Interface edits in a nanobody directed against GreA

The target was transcription elongation factor GreA from a Spirochaetota bacterium.

Target sequence: MSGVMILADGLKRLKALVNLLRANRKTDKAAALASRVSFLEAQERSGSKLPRVWPNSYVTVKNLDSGETYGYKLVFPNEADGGKGNISLLTPLGMALIGRERGESFVYNSPGGLVRMVLLDLSNED

Starting nanobody, numbered sequentially along the chain: QVQLQESGGGLVQPGGSLTLSCAASGYTGPNYWIGWFRQAPGKENEGVAAIWMRRRFTTYADSVKGRFTISRDNAKDTVYLRMNSLKPEDTAIYYCASGPRFSLSWSKFRYWGQGTQVTVSS

Backbone model:
Amino acid sequence: MSGVMILADGLKRLKALVNLLRANRKTDKAAALASRVSFLEAQERSGSKLPRVWPNSYVTVKNLDSGETYGYKLVFPNEADGGKGNISLLTPLGMALIGRERGESFVYNSPGGLVRMVLLDLSNED
Amino acid sequence: QVQLQESGGGLVQPGGSLTLSCAASGYTGPNYWIGWFRQAPGKENEGVAAIWMRRRFTTYADSVKGRFTISRDNAKDTVYLRMNSLKPEDTAIYYCASGPRFSLSWSKFRYWGQGTQVTVSS
């Protein structure tokens, strides 16, 4: 199974999740996710081969304020399990991670305020 | 209960190599980090390297990048720190530490080993 086929399946599943969010009146989350999906589609159309965060990616991220590093697997919501380090792509951090490349710094809104992060590493292989 | 045991310390000449081991027991899966920290006489503790046991993601202090390599054997719940091109300033007690996340700061790890001495001297 080529990486291109896996990514196309990932886009289909992400779009289905956007539609599900809209159907359940979660319009703010649906818009945010749709924006990340559109970004991923644009990157694929450009022919970029750069590895990016997708559903089922393993990531290490560093909180630039605390200096702490975390390892996560980014998963669809029904697969979330904090004890295993599986975070839902619908959490603020999960959604912010979609489409990021290794070394990219980013900011997301947490309940405690803005959090500054850097994506240290990612793997799309099992 | 989680326990950590270091081994492999010793005396080595400048430019030499040494491999440290940290054996972990008491975990029920690989979602944890093992990191190495060191403390030289009269200096503050510093983080050296760490690895996520679930995936081989590693990080290194700038002072050891390119000279030290951290690796894992998940079948044995063991981490290795291969130290090459050793310098006198690498002389320290080396501790392994473990927890669900890591930082190069000592205060964030829950479990610690007892330490192993590395001495780099001619």
């Amino acid at each position: 199974m080529s990486g291109v086929m896996i990514l196309a399946d990932g886009l289909k599943r992400l779009k289905a999740l956007v539609n599900l969010l809209r159907a359940n009146r979660k319009t703010d989350k649906a818009a945010a996710l749709a924006s990340r999906v559109s970004f991923l589609e644009a990157q694929e159309r450009s022919g970029s081969k750069l590895p990016r965060v997708w559903p089922n990616s393993y990531v290490t991220v560093k909180n630039l304020d605390s200096g702490e590093t975390y390892g996560y697997k980014l998963v669809f919501p029904n697969e979330a399990d904090g004890g295993k380090g599986n975070i839902s792509l619908l959490t603020p951090l999960g959604m912010a991670l979609i489409g990021r490349e290794r070394g990219e710094s980013f900011v997301y809104n947490s309940p405690g305020g803005l959090v500054r992060m850097v994506l240290l590493d990612l793997s799309n292989e099992d | 209960q989680v326990q950590l045991q270091e081994s492999g310390g010793g005396l080595v000449q400048p430019g030499g190599s040494l491999t440290l081991s940290c054996a972990a027991s008491g975990y029920t899966g690989p979602n944890y980090w093992i990191g190495w920290f060191r403390q030289a006489p009269g200096k503050e503790n510093e983080g050296v390297a760490a690895i996520w046991m679930r995936r081989r993601f590693t990080t290194y202090a700038d002072s050891v990048k390119g000279r030290f390599t951290i690796s894992r054997d998940n079948a044995k719940d063991t981490v290795y720190l291969r130290m090459n091109s050793l310098k006198p300033e690498d002389t320290a007690i080396y501790y392994c530490a473990s927890g669900p996340r890591f930082s190069l700061s000592w205060s964030k790890f829950r479990y610690w080993g007892q330490g192993t001495q590395v001495t780099v001297s001619s």

All structures and binding outcomes described here were predicted computationally rather than measured.

1. With the starting nanobody as parent, the first design changed Arg54 to Asp and Arg55 to Leu in CDR2. Both arginines had packed against target Tyr58, with Arg54 hydrogen-bonding to target Lys84 and Asn86, and Arg55 to target Ser123, Glu125 and Asp126. After these edits, predicted affinity was far lower. No reliable pose emerged, possibly because neither replacement could reproduce those bonds.

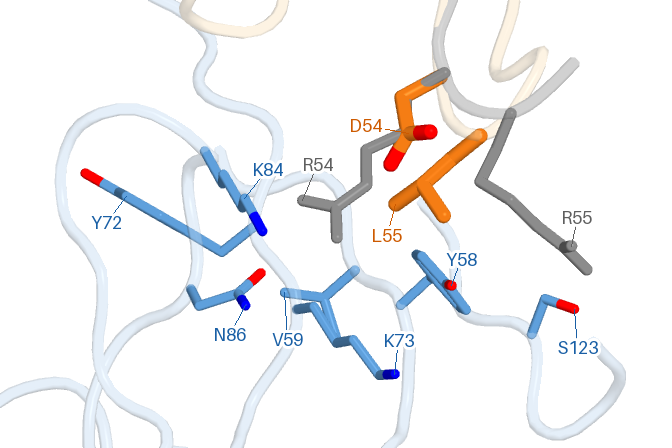
Arg54 to Asp and Arg55 to Leu on the parent's pose, with old side chains gray, new ones orange, and target residues, including Tyr58 and Asn86, blue. Each close-up shows one of several predicted models, with close polar atoms joined by dashes; a bond that most other predictions lack is treated as absent in the text.

2. Arg54 to Tyr was paired with Phe57 to Tyr, also in CDR2. Phe57 had rested on target Tyr58 to Thr60 and Asp121 to Ser123. This variant was dropped, being predicted to bind far worse. Its placement was uncertain; lost arginine bonds or a poorly accommodated hydroxyl could have been responsible.

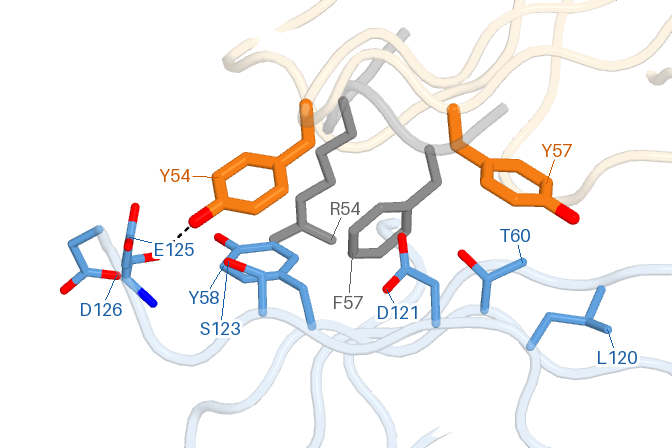
Arg54 to Tyr and Phe57 to Tyr near target Tyr58, Thr60 and Asp121.

3. Trp33 to Phe in CDR1 accompanied Arg101 to Phe in CDR3. Trp33 had touched target Thr60 and Thr69, while Arg101 had lain against target Tyr70 and formed a salt bridge with Glu68. The consequence was much weaker predicted binding. No dependable complex was available to distinguish the smaller ring's effect from that of the lost charge.

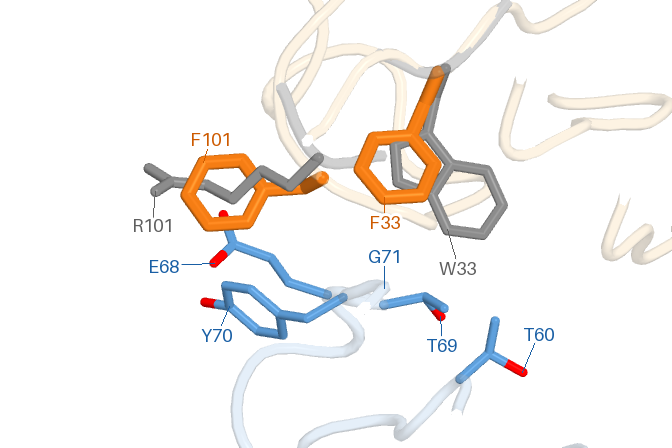
Trp33 to Phe and Arg101 to Phe on the parent's pose, near target Thr60, Glu68 and Tyr70.

4. Arg54 to Asp and Arg55 to Lys replaced the arginines beside target Tyr58. After these edits, computed affinity fell sharply, and the pose was unresolved. Keeping a positive charge at position 55 was apparently insufficient with a short, acidic neighbour.

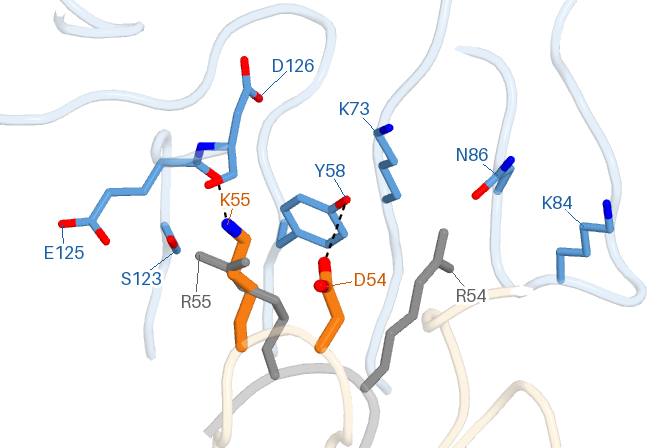
Arg54 to Asp and Arg55 to Lys near target Tyr58, Asn86 and Ser123.

5. Phe102 to Thr and Ser103 to Arg altered CDR3. Phe102 had packed against target Thr69 and shared a backbone hydrogen bond with it, and Ser103 had touched target Glu68. The variant was discarded, with far poorer binding expected. It could not be placed reliably; branched threonine or bulky arginine may have disturbed the backbone pairing.

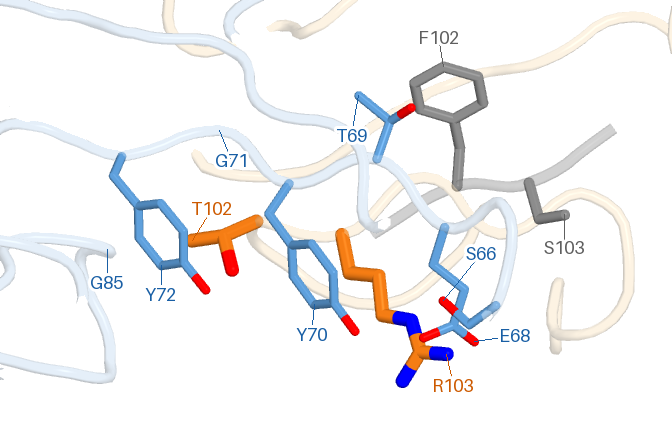
Phe102 to Thr and Ser103 to Arg on the parent's pose, near target Glu68 and Thr69.

6. Arg54 to Gly and Phe57 to Gly removed side chains that had reached target Asn86 and Thr60, respectively. Modelled binding worsened greatly as a result. No convincing pose remained, plausibly because glycine both gives up contacts and loosens a loop.

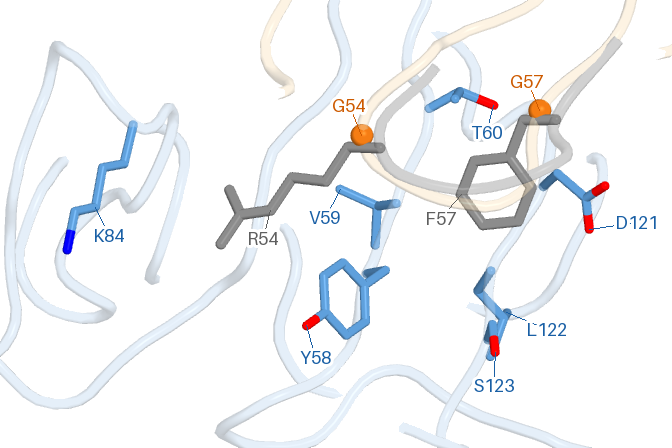
Arg54 to Gly and Phe57 to Gly on the parent's pose, near target Tyr58, Thr60 and Lys84.

7. Asn31 to Ser in CDR1 was combined with Phe57 to Ile. Asn31 had hydrogen-bonded to the backbone of target Lys84, and Phe57 had covered the strands around target Thr60 and Asp121. After these edits, predicted affinity was much lower. The geometry was uncertain, but serine's shorter reach or the loss of a flat ring might explain the decline.

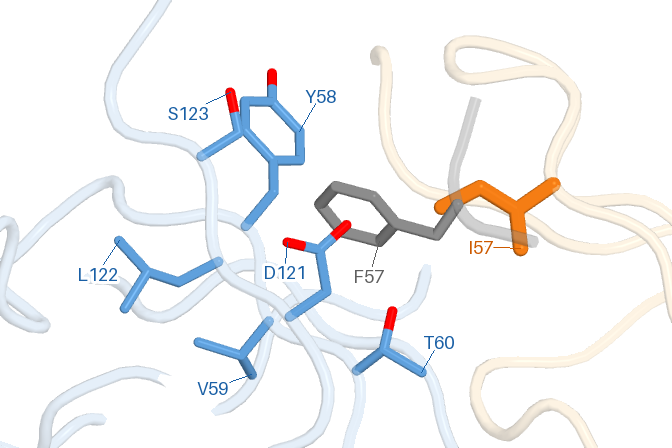
Phe57 to Ile near target Tyr58, Thr60 and Asp121.

8. Phe57 to Tyr and Arg101 to Asp altered the ring over target Thr60 and the salt-bridge partner of target Glu68. This variant was rejected as a far weaker predicted binder. It lacked a trustworthy pose. Repulsion between aspartate and Glu68 was a plausible cause, although the tyrosine may have contributed.

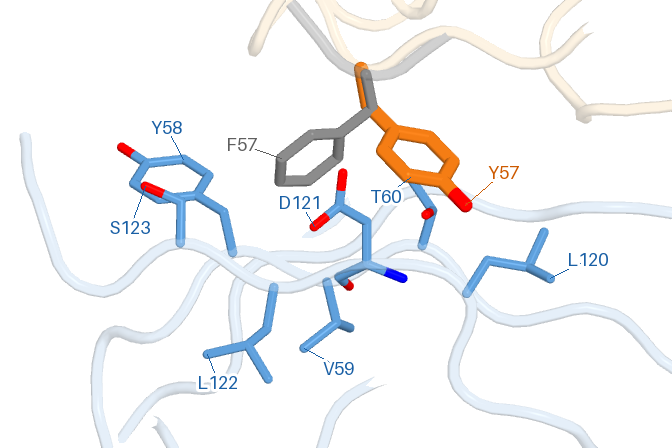
Phe57 to Tyr on the parent's pose, near target Tyr58, Thr60 and Asp121.

9. Pro100 to Gln and Phe102 to Trp were made in CDR3. Pro100 had no persistent target contact, whereas Phe102 had met target Thr69 through packing and backbone pairing. The consequence was greatly improved predicted binding, and this design became the parent. Trp102 kept the backbone bond but not the packing, Gln100 made no lasting contact, and binder Arg54 now lay near the like charge of target Lys73. These contacts did not explain the gain, which may have arisen from loop conformation.

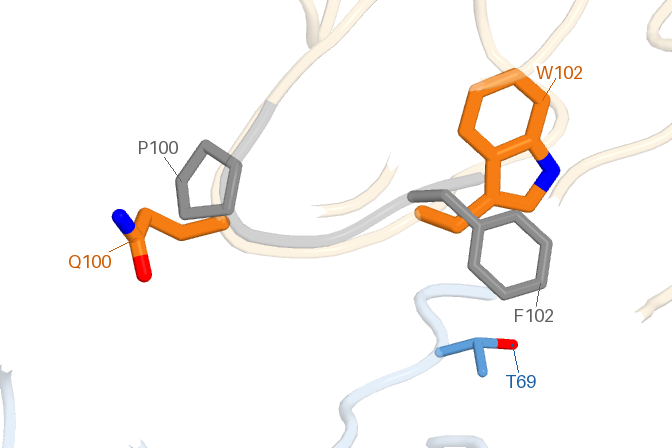
Pro100 to Gln and Phe102 to Trp with target Thr69.

10. Arg54 to Gly and Arg55 to Thr replaced residues that had hydrogen-bonded to target Lys84 and Asn86, and to target Ser123, respectively. After these edits, expected affinity was far below the parent's. The nanobody shifted: Gly54 only grazed the target, Thr55 bonded to target Thr60, and binder Trp52 left target Tyr58. This suggested that Arg54 had helped to fix the orientation.

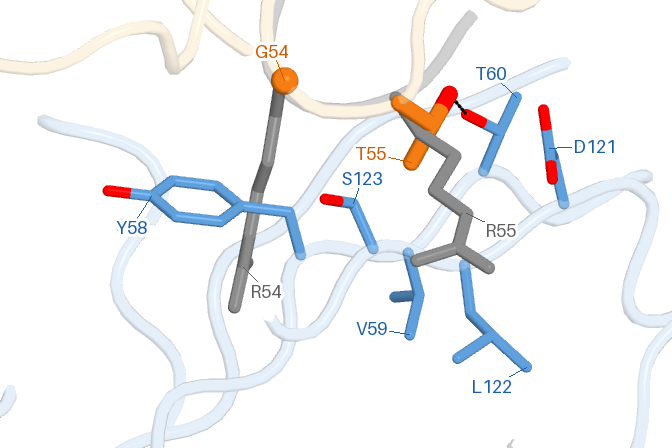
Arg54 to Gly and Arg55 to Thr near target Tyr58 and Thr60, with the parent superimposed on the new pose.

11. Arg55 to Thr was next paired with Arg101 to Tyr. Arg55 had contacted target Tyr58 and Ser123, and Arg101 target Glu68 and Tyr70. The variant was predicted to bind better and was kept as the parent. Thr55 still packed against Tyr58, and Tyr101 against Glu68 and Tyr70, although the Ser123 hydrogen bond and the arginine's salt bridge were gone. Binder Trp33 gained contact with target Tyr70, and binder Arg54 no longer lay close to target Lys73. Retained packing with less charge repulsion may have helped, but neither edit could be credited alone.

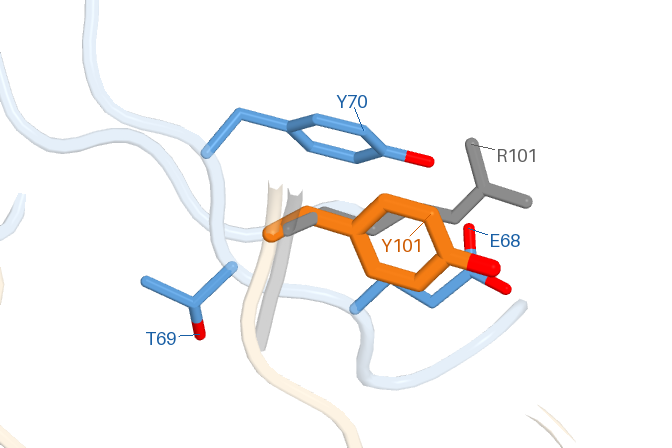
Arg101 to Tyr beside target Glu68, Thr69 and Tyr70.

12. Trp52 to Phe and Phe57 to Ala were introduced in CDR2. Trp52 had lain against target Tyr58, Gly71 and Tyr72, and Phe57 against target Thr60, Leu120 and Asp121. Their joint effect was much worse computed binding. No credible pose was found, perhaps because too little aromatic surface remained to cover the target's strands.

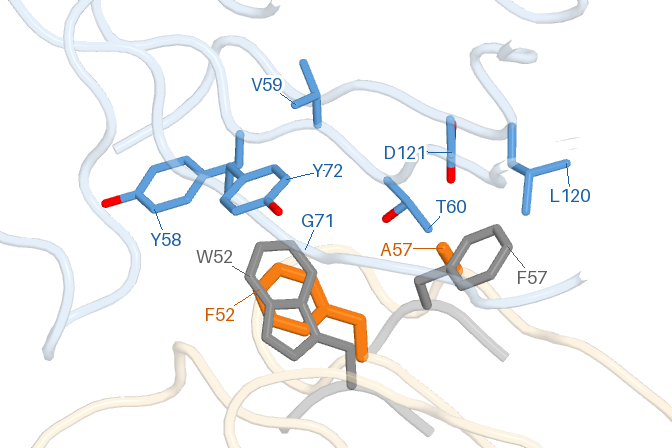
Trp52 to Phe and Phe57 to Ala near target Tyr58, Gly71 and Leu120.

13. Phe57 to Ala came with Tyr101 to Arg, replacing rings that had touched target Leu120 and Tyr70, respectively. After these edits, predicted affinity dropped steeply, leaving the placement undetermined. Since earlier parents had accommodated Arg101, the loss of Phe57 was a likely contributor.

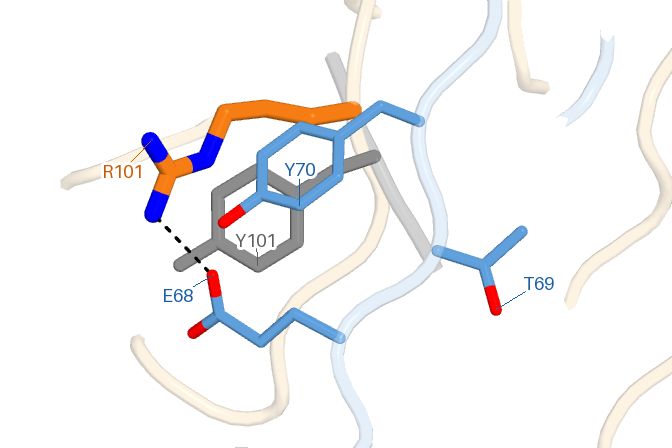
Tyr101 to Arg beside target Glu68, Thr69 and Tyr70.

14. Trp52 to Phe and Tyr101 to Arg changed the residues over target Gly71 and Tyr70, respectively. This variant was set aside, with far worse modelled binding and no well-defined pose. Phe57 was intact here, suggesting that it could not compensate for a smaller ring at 52 combined with arginine at 101.

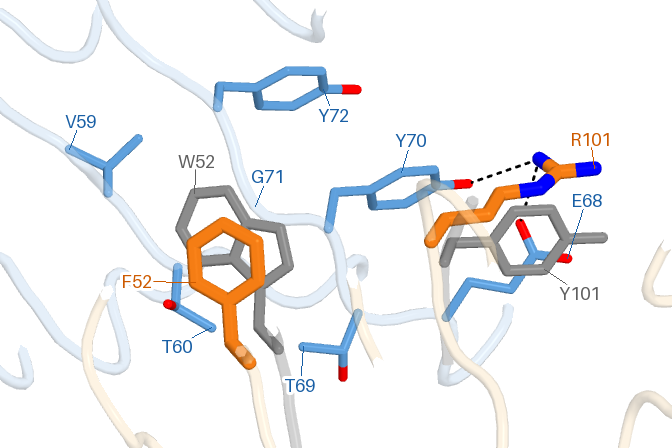
Trp52 to Phe and Tyr101 to Arg near target Glu68, Tyr70 and Gly71.

15. Trp52 to Phe, beside target Tyr58, Gly71 and Tyr72, was joined by Lys108 to Ser in CDR3, where lysine had formed a salt bridge with target Glu68. Predicted binding worsened in consequence. Phe52 reached only Gly71, Ser108 made no stable contact, and binder Asn31 lost its bond to target Lys84. Both reduced packing and the missing charge pair could have mattered.

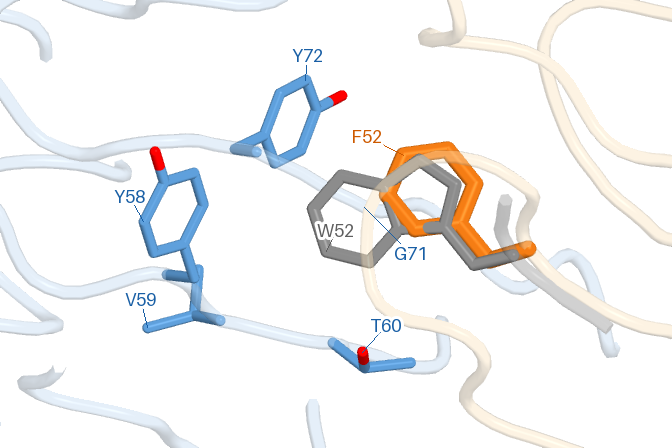
Trp52 to Phe near target Tyr58, Gly71 and Tyr72.

16. Thr28 to Ile, at a CDR1 position without regular target contact, accompanied Trp52 to Phe over target Gly71. After these edits, computed affinity was lower. Ile28 did not engage the target, binder Asn31 changed partners, and Phe52 again missed target Tyr58 and Tyr72. The repeated loss suggested that tryptophan's larger ring was needed to span this patch.

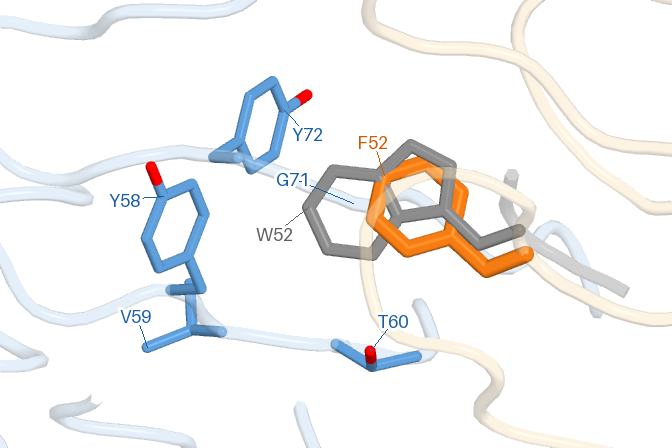
Trp52 to Phe with target Tyr58, Thr60, Gly71 and Tyr72.

17. Trp52 to Phe was combined with Arg54 to Ala. Both original residues had touched target Tyr58, and Arg54 had bonded to target Lys84 and Asn86. The variant was dropped, with much weaker binding predicted. Phe52 touched only target Gly71, Ala54 only Tyr58, and the nanobody moved so that its Tyr101 left target Glu68 and Tyr70. As in design 10, removing Arg54 appeared to release an anchor.

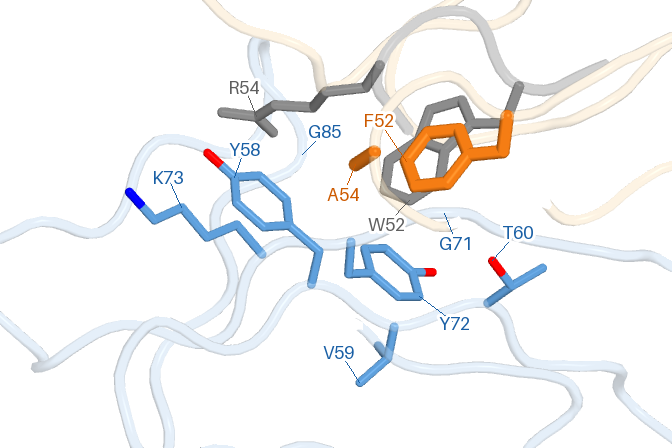
Trp52 to Phe and Arg54 to Ala near target Tyr58, Gly71 and Lys73.

Design 11 was the best overall and was predicted to bind far better than the starting nanobody. It carried Arg55 to Thr, Pro100 to Gln, Arg101 to Tyr and Phe102 to Trp.

Final sequence: QVQLQESGGGLVQPGGSLTLSCAASGYTGPNYWIGWFRQAPGKENEGVAAIWMRTRFTTYADSVKGRFTISRDNAKDTVYLRMNSLKPEDTAIYYCASGQYWSLSWSKFRYWGQGTQVTVSS

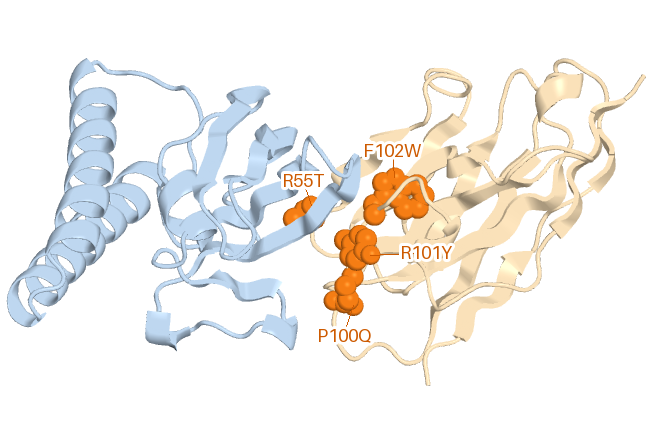
The final complex, with the target pale blue, the binder pale orange, and side chains differing from the start as orange spheres.

The predictions favored a binder that laid aromatic side chains across the target's strands: Trp33 on target Thr60, Thr69 and Tyr70; Trp52 on target Tyr58, Gly71 and Tyr72; Phe57 on target Thr60, Leu120 and Asp121; and Tyr101 on target Glu68 and Tyr70. Polar contacts completed the interface. Binder Asn31 and Arg54 bonded to the backbone of target Lys84, Arg54 also reached target Asn86, and binder Lys108 paired with target Glu68. Binder Trp102, favored together with Gln100, held target Thr69 through its backbone, while a small threonine sufficed at binder position 55.

The predictions disfavored replacing Arg54 or Phe57, shrinking Trp52, and placing an acid opposite target Glu68. Because every design carried paired edits, these preferences remained inferences, best supported where a loss recurred with different partner edits.